Student: The target is the armadillo segment polarity protein from Strongyloidea, possibly just one domain of it, and the binder is a 120-residue nanobody.

Target sequence: MFLCKTHKLLIFFISENNAIIRLINAYNRQDCSTIFVQEQIVTVLSRLAARRYEEALVSQGAVPMLLEMLTVTDTQHSDYCRRIRYKAAVCIGTLAATGVGLKALYVNQGNSGVYVTPKTIQSCCRRNL

Starting nanobody: QVQLQESGGGLVQPGGSLRLSCAASGSVSKIISMGWYRQAPGKQREQVATIYRRGSIFYADSVKGRFTISRDNAKNTVYLQMNSLKPEDTAVYYCNAQVEVGDFEDEASWGQGTQVTVSS

In silico complex, binder last:
Amino acid sequence: MFLCKTHKLLIFFISENNAIIRLINAYNRQDCSTIFVQEQIVTVLSRLAARRYEEALVSQGAVPMLLEMLTVTDTQHSDYCRRIRYKAAVCIGTLAATGVGLKALYVNQGNSGVYVTPKTIQSCCRRNL
Amino acid sequence: QVQLQESGGGLVQPGGSLRLSCAASGSVSKIISMGWYRQAPGKQREQVATIYRRGSIFYADSVKGRFTISRDNAKNTVYLQMNSLKPEDTAVYYCNAQVEVGDFEDEASWGQGTQVTVSS
């Protein structure tokens, strides 16, 4: 069961190894990747980061997706995109406070063409409040 | 259904290079991601590199900076360029695709595997 229908919150921790991968897949599905679904995804990722799942988020590949979400735009849904960017920035800030998360953020910047530092992340969080 | 055809493995000296290819056929519009996993003897299969439909890329820490995944959408093919190979990279490499199968379900499709051996 995924986010592209009327389902409100899909926190399914039957297996911790499964939930993060399913969120990444949902983000990348052709038929489910609306701005509304993306906001639900980043909301769950932020809650996982706040609940001590930073290592799982990093090891299962959530950082590249979060970096993409940090820059999302859509002129028809600007309020949703602003909230997505804010939640992604908070999530990234939480990850950056750990050694494993900070390393992953530095390593992944070359792939995106965007150089993100702890200082840049902090500035992004302030701007998107 | 998605079928995966791998090629490009072999024997190479440490420091050498290999390029793996994986061509997808069938329901290719349903592909969420394509990538490579590897399994060394006595170890569990591990994710090496994945490219997602939206363009984001994941690399395992052990290969970062040495391996590059790329995609040719016209051919539905992904490539893994493996540079600066080490004996630790010796494994069977499996192409993987995550595929939408309807009703909000995803399934993995796997290649048959190709051996990569790095030894002097």
């Amino acid at each position: 069961m995924f986010l592209c229908k009327t389902h409100k919150l899909l926190i399914f921790f039957i297996s911790e190894n499964n939930a993060i991968i399913r969120l990444i897949n949902a983000y990348n599905r052709q038929d489910c990747s609306t701005i509304f679904v993306q906001e639900q995804i980043v909301t769950v990722l932020s809650r996982l980061a706040a609940r001590r799942y930073e290592e799982a988020l990093v090891s299962q590949g959530a950082v590249p997706m979060l970096l993409e979400m940090l820059t999302v735009t859509d002129t028809q849904h600007s309020d949703y995109c602003r909230r997505i960017r804010y939640k992604a920035a908070v999530c990234i800030g939480t990850l950056a406070a750990t050694g494993v998360g900070l390393k992953a953020l530095y390593v992944n910047q070359g792939n995106s063409g965007v150089y993100v530092t702890p200082k840049t992340i902090q500035s992004c969080c302030r701007r998107n409040l | 259904q998605v079928q995966l055809q791998e090629s490009g493995g072999g024997l190479v000296q440490p420091g050498g290079s290999l390029r793996l290819s994986c061509a997808a056929s069938g329901s290719v519009s349903k592909i969420i991601s394509m990538g490579w996993y590897r399994q060394a003897p006595g170890k569990q299969r591990e994710q090496v590199a994945t490219i997602y439909r939206r363009g984001s890329i994941f690399y395992a820490d052990s290969v970062k900076g040495r391996f590059t995944i790329s995609r040719d959408n016209a051919k539905n093919t992904v490539y893994l360029q493996m540079n600066s190979l080490k004996p630790e990279d010796t494994a069977v490499y499996y192409c993987n695709a995550q595929v939408e199968v309807g009703d909000f379900e995803d399934e993995a499709s796997w290649g048959q595997g190709t051996q990569v051996t790095v030894s002097s």

Where is the site?

Tutor: It is a mostly helical surface, taking in the target's Ile24 to Asn28, the loop after them, and stretches around Pro64 and Val107. Numbering is sequential along each chain, with no antibody scheme. Every structure and effect on binding here is a prediction, plausible but unmeasured.

Student: What does the first step, I57T in CDR2, do?

Tutor: It ranks about the same, so the parent sequence, our best so far, stays. Isoleucine only grazes the target's Pro64, Asn108 and Asn111, and threonine grazes Pro64. Binder Ser56 loses a backbone hydrogen bond to Glu68 at no apparent cost.

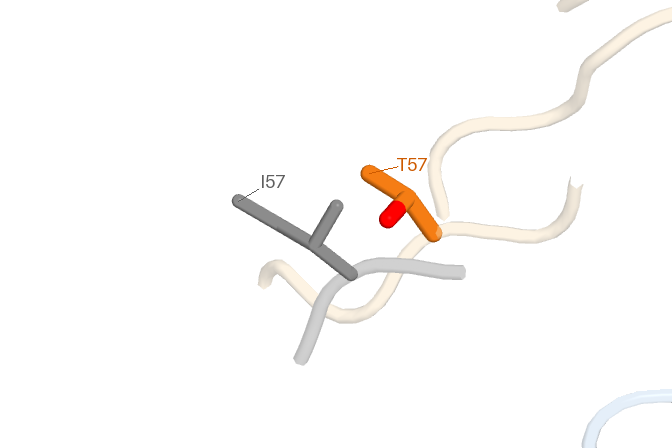
I57T, with no target residue near enough to draw; in close-ups, old side chains are gray, new ones orange and target residues blue. In every panel, a dashed line is a polar contact in that particular model; some don't hold up in repeat predictions, and the text doesn't count them.

Student: And Q98M with D103P, in CDR3?

Tutor: The ranking hardly moves, and neither is kept. Methionine, like glutamine, just brushes the target's Asn25. Proline adds a backbone hydrogen bond to the target's Arg29, while binder Asp106 loses its bond to Asn25, perhaps an even trade.

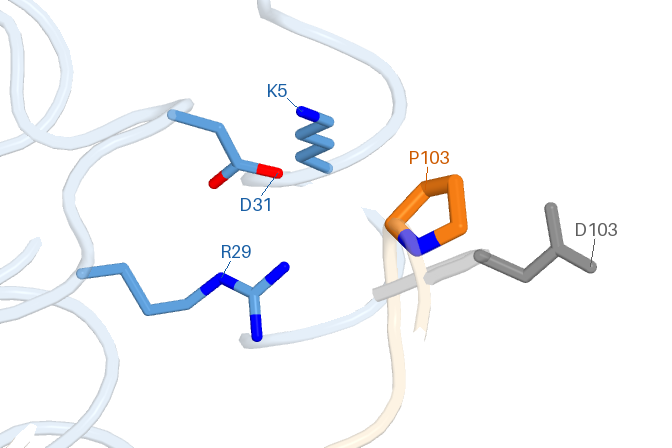
D103P with target Lys5, Arg29 and Asp31.

Student: What about I32W, in CDR1?

Tutor: That ranks far worse and is dropped. Isoleucine rests against the target's Asn25, Asn28 and Arg29; with tryptophan, no reliable binding arrangement emerges. The large ring probably cannot fit there.

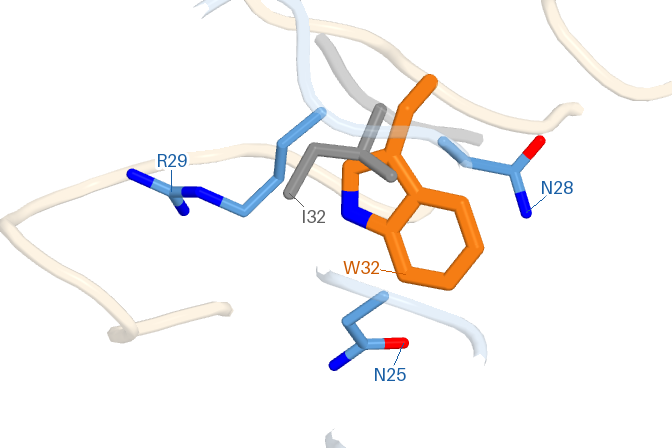
I32W with target Asn25, Asn28 and Arg29.

Student: How do R54S and F58L fare together in CDR2?

Tutor: They rank far worse, and the parent sequence stands. Binder Arg54 lies against the target's Tyr27 and Asn28 and hydrogen-bonds to both and to Ser33, while Phe58 covers the target's Gly61. The variant cannot be placed with confidence. Serine may be too short, but either replacement could be responsible.

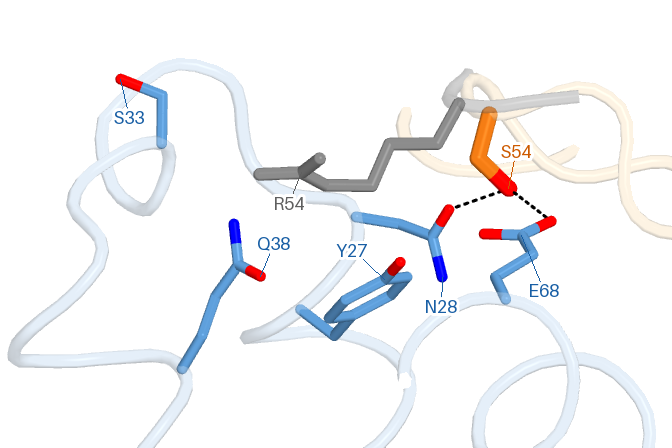
R54S with target Tyr27, Asn28, Ser33, Gln38 and Glu68.

Student: Suppose we take I32E.

Tutor: This ranks far worse too and is discarded. Isoleucine's fit against the target's Asn25, Asn28 and Arg29 gives way to an uncertain placement. Glutamate might seem a partner for Arg29, but burying a charge in place of a compact hydrocarbon is probably too costly.

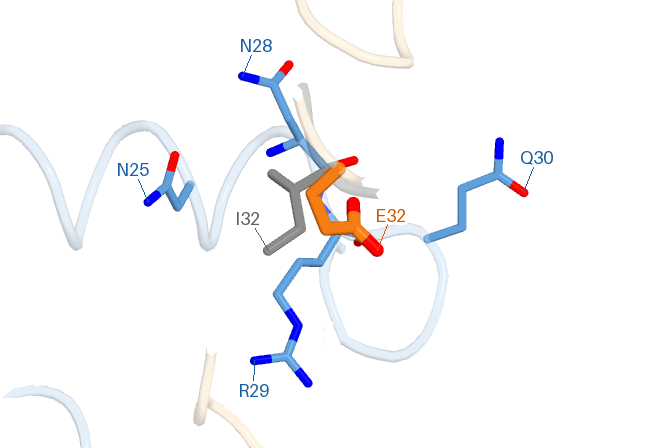
I32E with target Asn25, Asn28, Arg29 and Gln30.

Student: What happens with R54K?

Tutor: It ranks level with the parent sequence, which is retained. Lysine gives up arginine's bonds to the target backbone but still lies on Tyr27, bonds to Ser33 and keeps the backbone bond to Asn28. A long, positive side chain seems sufficient.

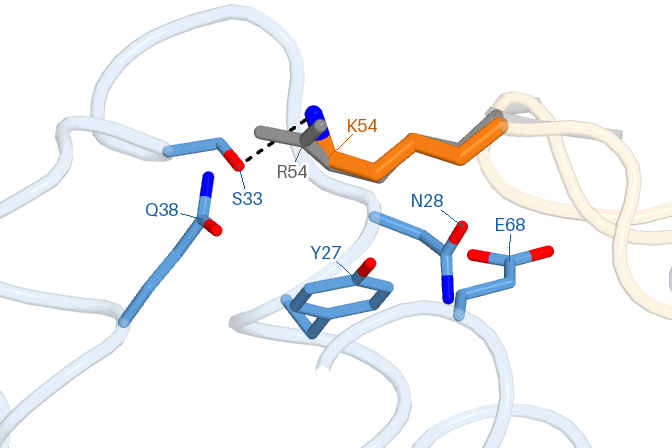
R54K with target Tyr27, Asn28, Ser33, Gln38 and Glu68.

Student: And its neighbour, with R53Y?

Tutor: The design ranks worse, so arginine stays. Tyrosine still leans on the target's Gln30 but loses arginine's hydrogen bonds to the backbone of Asn28 and Arg29, a likely cause. Other contacts shift both ways: binder Arg54, for instance, gains a salt bridge to Glu68 but loses its bond to Asn28.

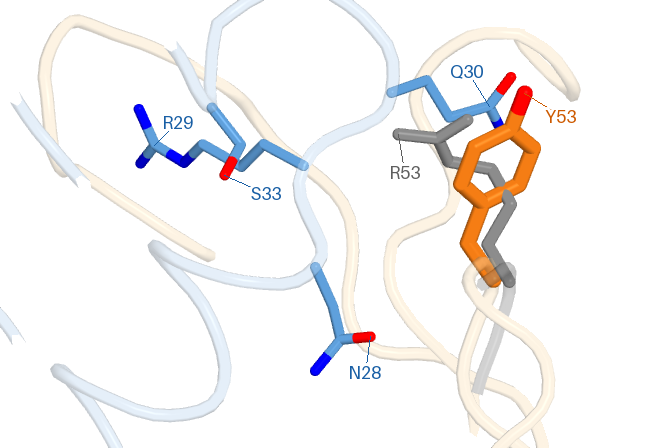
R53Y with target Asn28, Arg29, Gln30 and Ser33.

Student: What does F104Y do in CDR3?

Tutor: It ranks better and becomes the parent sequence. Phenylalanine sits against the target's Met1, Phe2, Cys4 and Lys5, whereas tyrosine only skims Lys5, Leu9 and Arg29. The gains lie elsewhere: binder Phe58 meets Pro64 as Ser56 leaves it, Tyr59's backbone bonds to Asn108, and Asp61 reaches Lys103. The more polar ring may let the nanobody settle differently.

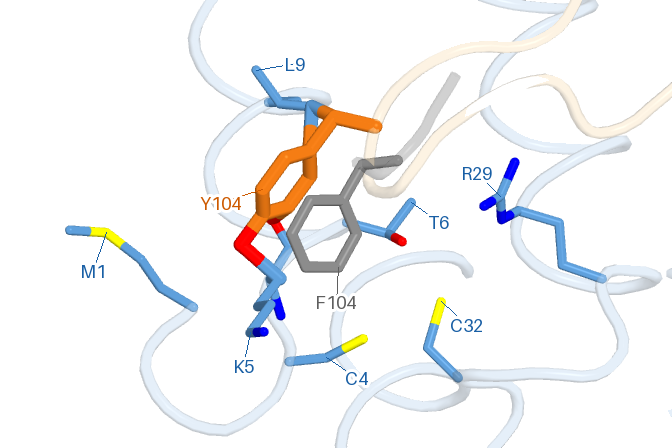
F104Y with target Met1, Cys4, Lys5, Thr6, Leu9, Arg29 and Cys32.

Student: How about G102H, in the same loop?

Tutor: Histidine ranks worse and is not adopted. The backbone bond to the target's Arg29 survives, and binder Tyr104 picks up Cys32, but the recent contacts of Phe58, Tyr59 and Asp61 vanish. Perhaps the ring disturbs the loop and shifts the whole binder.

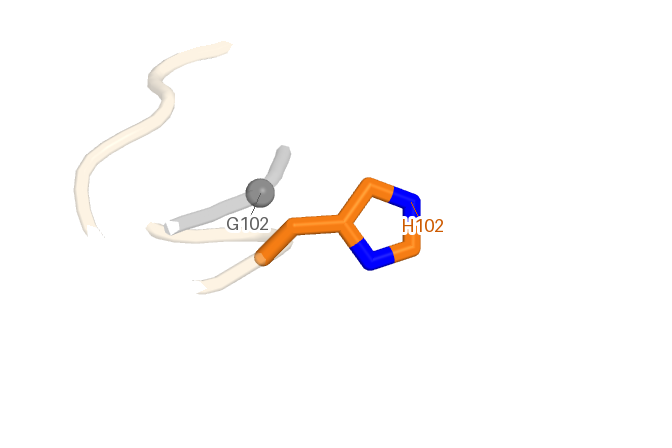
G102H, with no target residue near enough to draw.

Student: What comes of E105T with E107D, also in CDR3?

Tutor: The pair ranks better, and both carry forward. Threonine keeps glutamate's backbone bond to the target's Arg29, and binder position 107 has no lasting contact either way. The contacts don't explain the gain, and neither replacement can be credited alone.

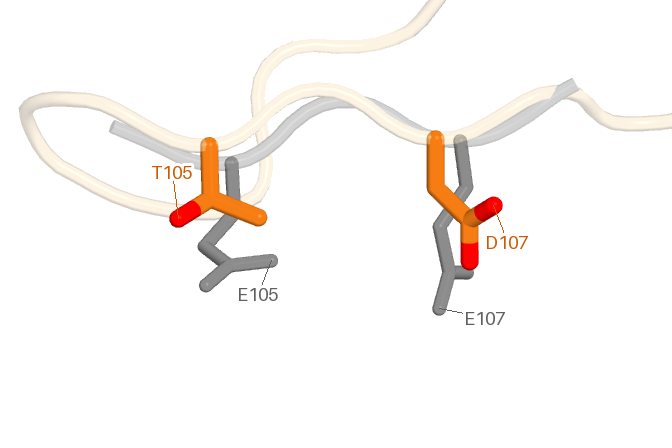
E105T and E107D, with no target residue near enough to draw.

Student: And S56Y, in CDR2?

Tutor: Tyrosine ranks better and joins the parent sequence. Serine touches just the target's Glu68, while tyrosine also spreads over Tyr27, Asn28, Pro64 and Met65 and hydrogen-bonds to Asn28. The ring likely fills space between helices, with its hydroxyl suiting the polar edge. The binder's framework Lys64 also gains a hydrogen bond to the target's Tyr106.

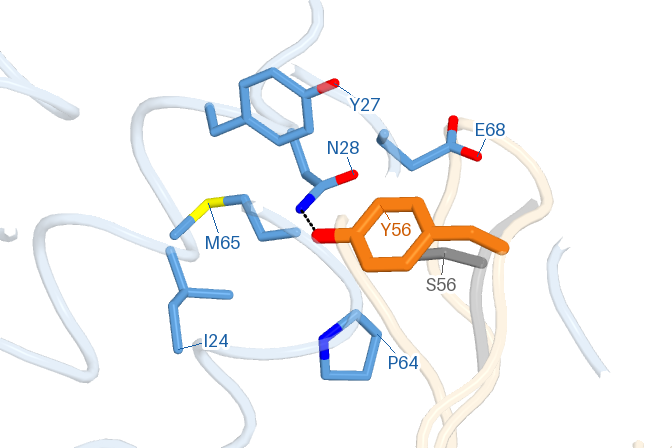
S56Y with target Ile24, Tyr27, Asn28, Pro64, Met65 and Glu68.

Student: What about G102E with T105A?

Tutor: There is no real change in rank, and both are left behind. Alanine preserves the backbone bond to the target's Arg29, but glutamate loses glycine's. Binder Ile32, Glu100 and Asp103 also lose contacts with Arg29, while Tyr104 gains Lys5. Evidently not every link to Arg29 is needed.

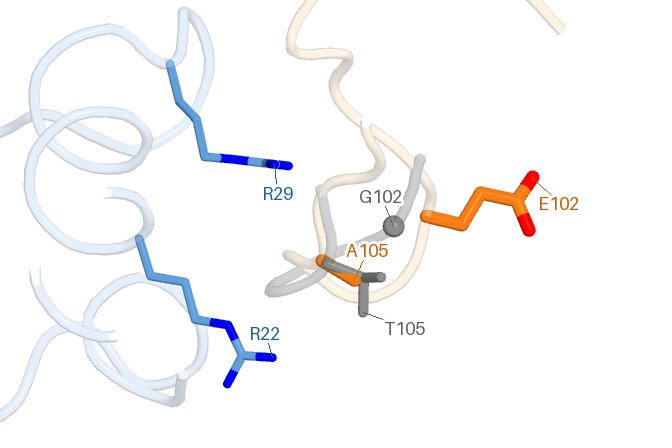
T105A and G102E with target Arg22 and Arg29.

Student: How do F58L and Y59N do?

Tutor: Together they rank worse and are set aside. Leucine still covers the target's Gly61 and Pro64, but asparagine lacks tyrosine's backbone bond to Asn108 and merely brushes Asn111. In the binder's framework, Gln47 loses its bonds to Ser59 and Gln60, and Asp61 leaves Lys103. That flank seems to loosen despite small gains by binder Arg53 and Arg54, though the blame cannot be divided.

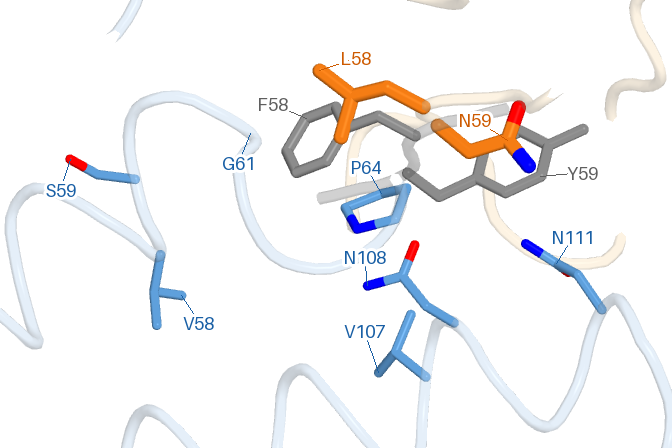
F58L and Y59N with target Val58, Ser59, Gly61, Pro64, Val107, Asn108 and Asn111.

Student: And Y52R, in CDR2?

Tutor: It ranks far worse, so tyrosine remains. The ring lies against the target's Ile24 and Asn28, and the arginine variant finds no dependable position. A flexible, charged side chain is presumably a poor substitute on this partly hydrophobic patch.

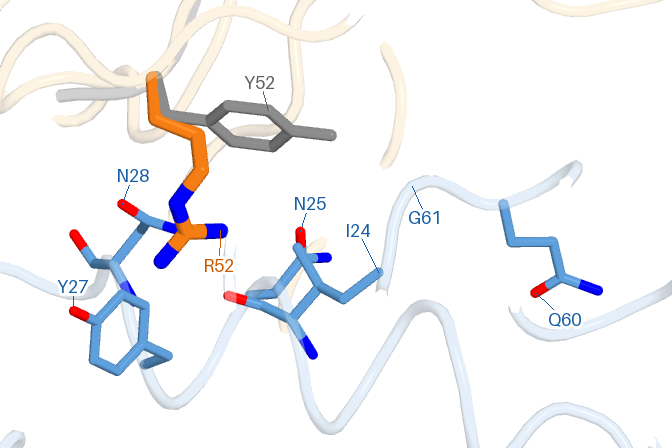
Y52R, laid onto the earlier design's pose, with target Ile24, Asn25, Tyr27, Asn28, Gln60 and Gly61.

Student: What does D103N do?

Tutor: The rank is essentially unchanged, and we keep aspartate. Its backbone bond to the target's Arg29 fades to a light touch with asparagine, and binder Asp106 loses its salt bridge to Arg29. Again, that region seems forgiving.

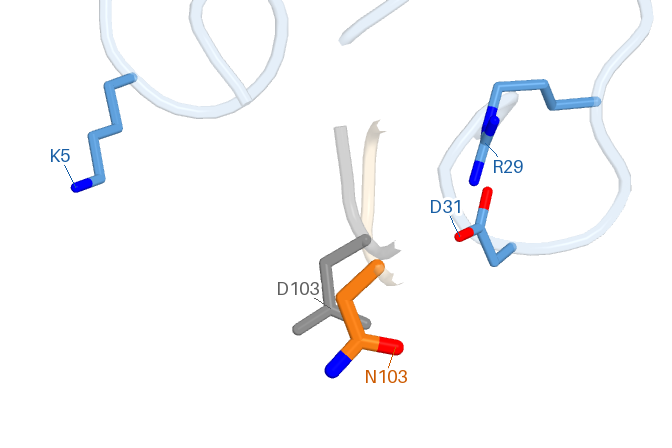
D103N with target Lys5, Arg29 and Asp31.

Student: And R53E?

Tutor: Reversing the charge ranks far worse and is rejected. Arginine bonds to the backbone of the target's Asn28 and rests on Gln30; with glutamate, the complex has no trustworthy model. Glutamate cannot donate that hydrogen bond and may be repelled by the target's Asp31.

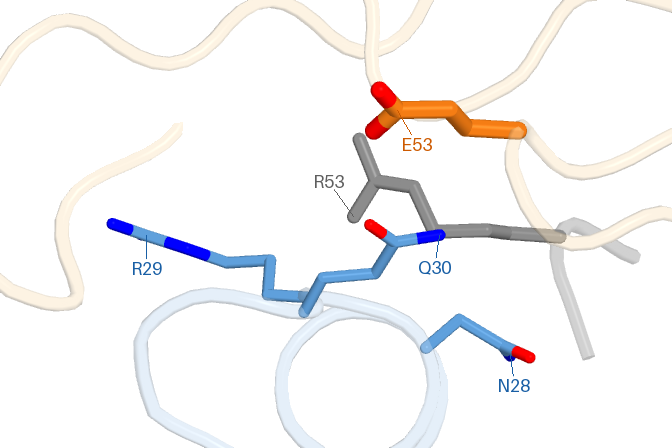
R53E with target Asn28, Arg29 and Gln30.

Student: Which design is best overall?

Tutor: The one carrying S56Y, F104Y, E105T and E107D. It ranks far better than the start, and its predicted interface is confident.

Final sequence: QVQLQESGGGLVQPGGSLRLSCAASGSVSKIISMGWYRQAPGKQREQVATIYRRGYIFYADSVKGRFTISRDNAKNTVYLQMNSLKPEDTAVYYCNAQVEVGDYTDDASWGQGTQVTVSS

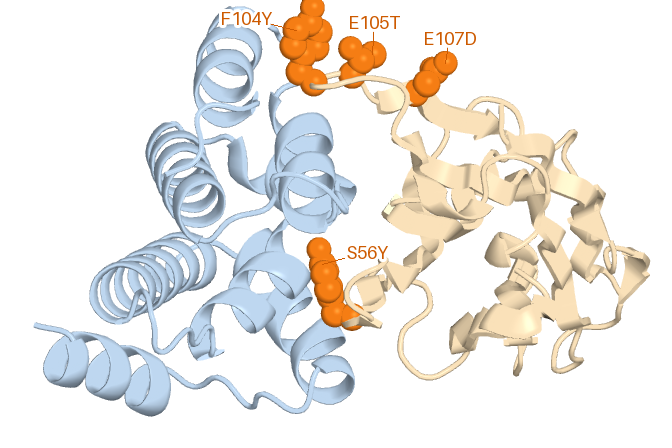
The whole final complex, with the target pale blue, the binder pale orange and side chains that differ from the start as orange spheres.

Student: So what does this target want from a binder?

Tutor: The predictions favor a close fit around the target's Asn28: compact, hydrophobic Ile32, aromatic Tyr52, Arg53 bonding to the target backbone, arginine or lysine at 54, and Tyr56 reaching across to Pro64 and Met65. Binder Phe58, Tyr59 and nearby framework residues extend the interface and are best kept as a group.

In CDR3, they favor tyrosine over phenylalanine at 104, and Thr105 together with Asp107. That loop holds the target's Arg29 through backbone bonds and the acidic Glu100 and Asp106, though individual links appear dispensable. Avoid great bulk or negative charge at 32, arginine at 52, tyrosine or especially glutamate at 53, histidine at 102, and the pairing of F58L with R54S or Y59N.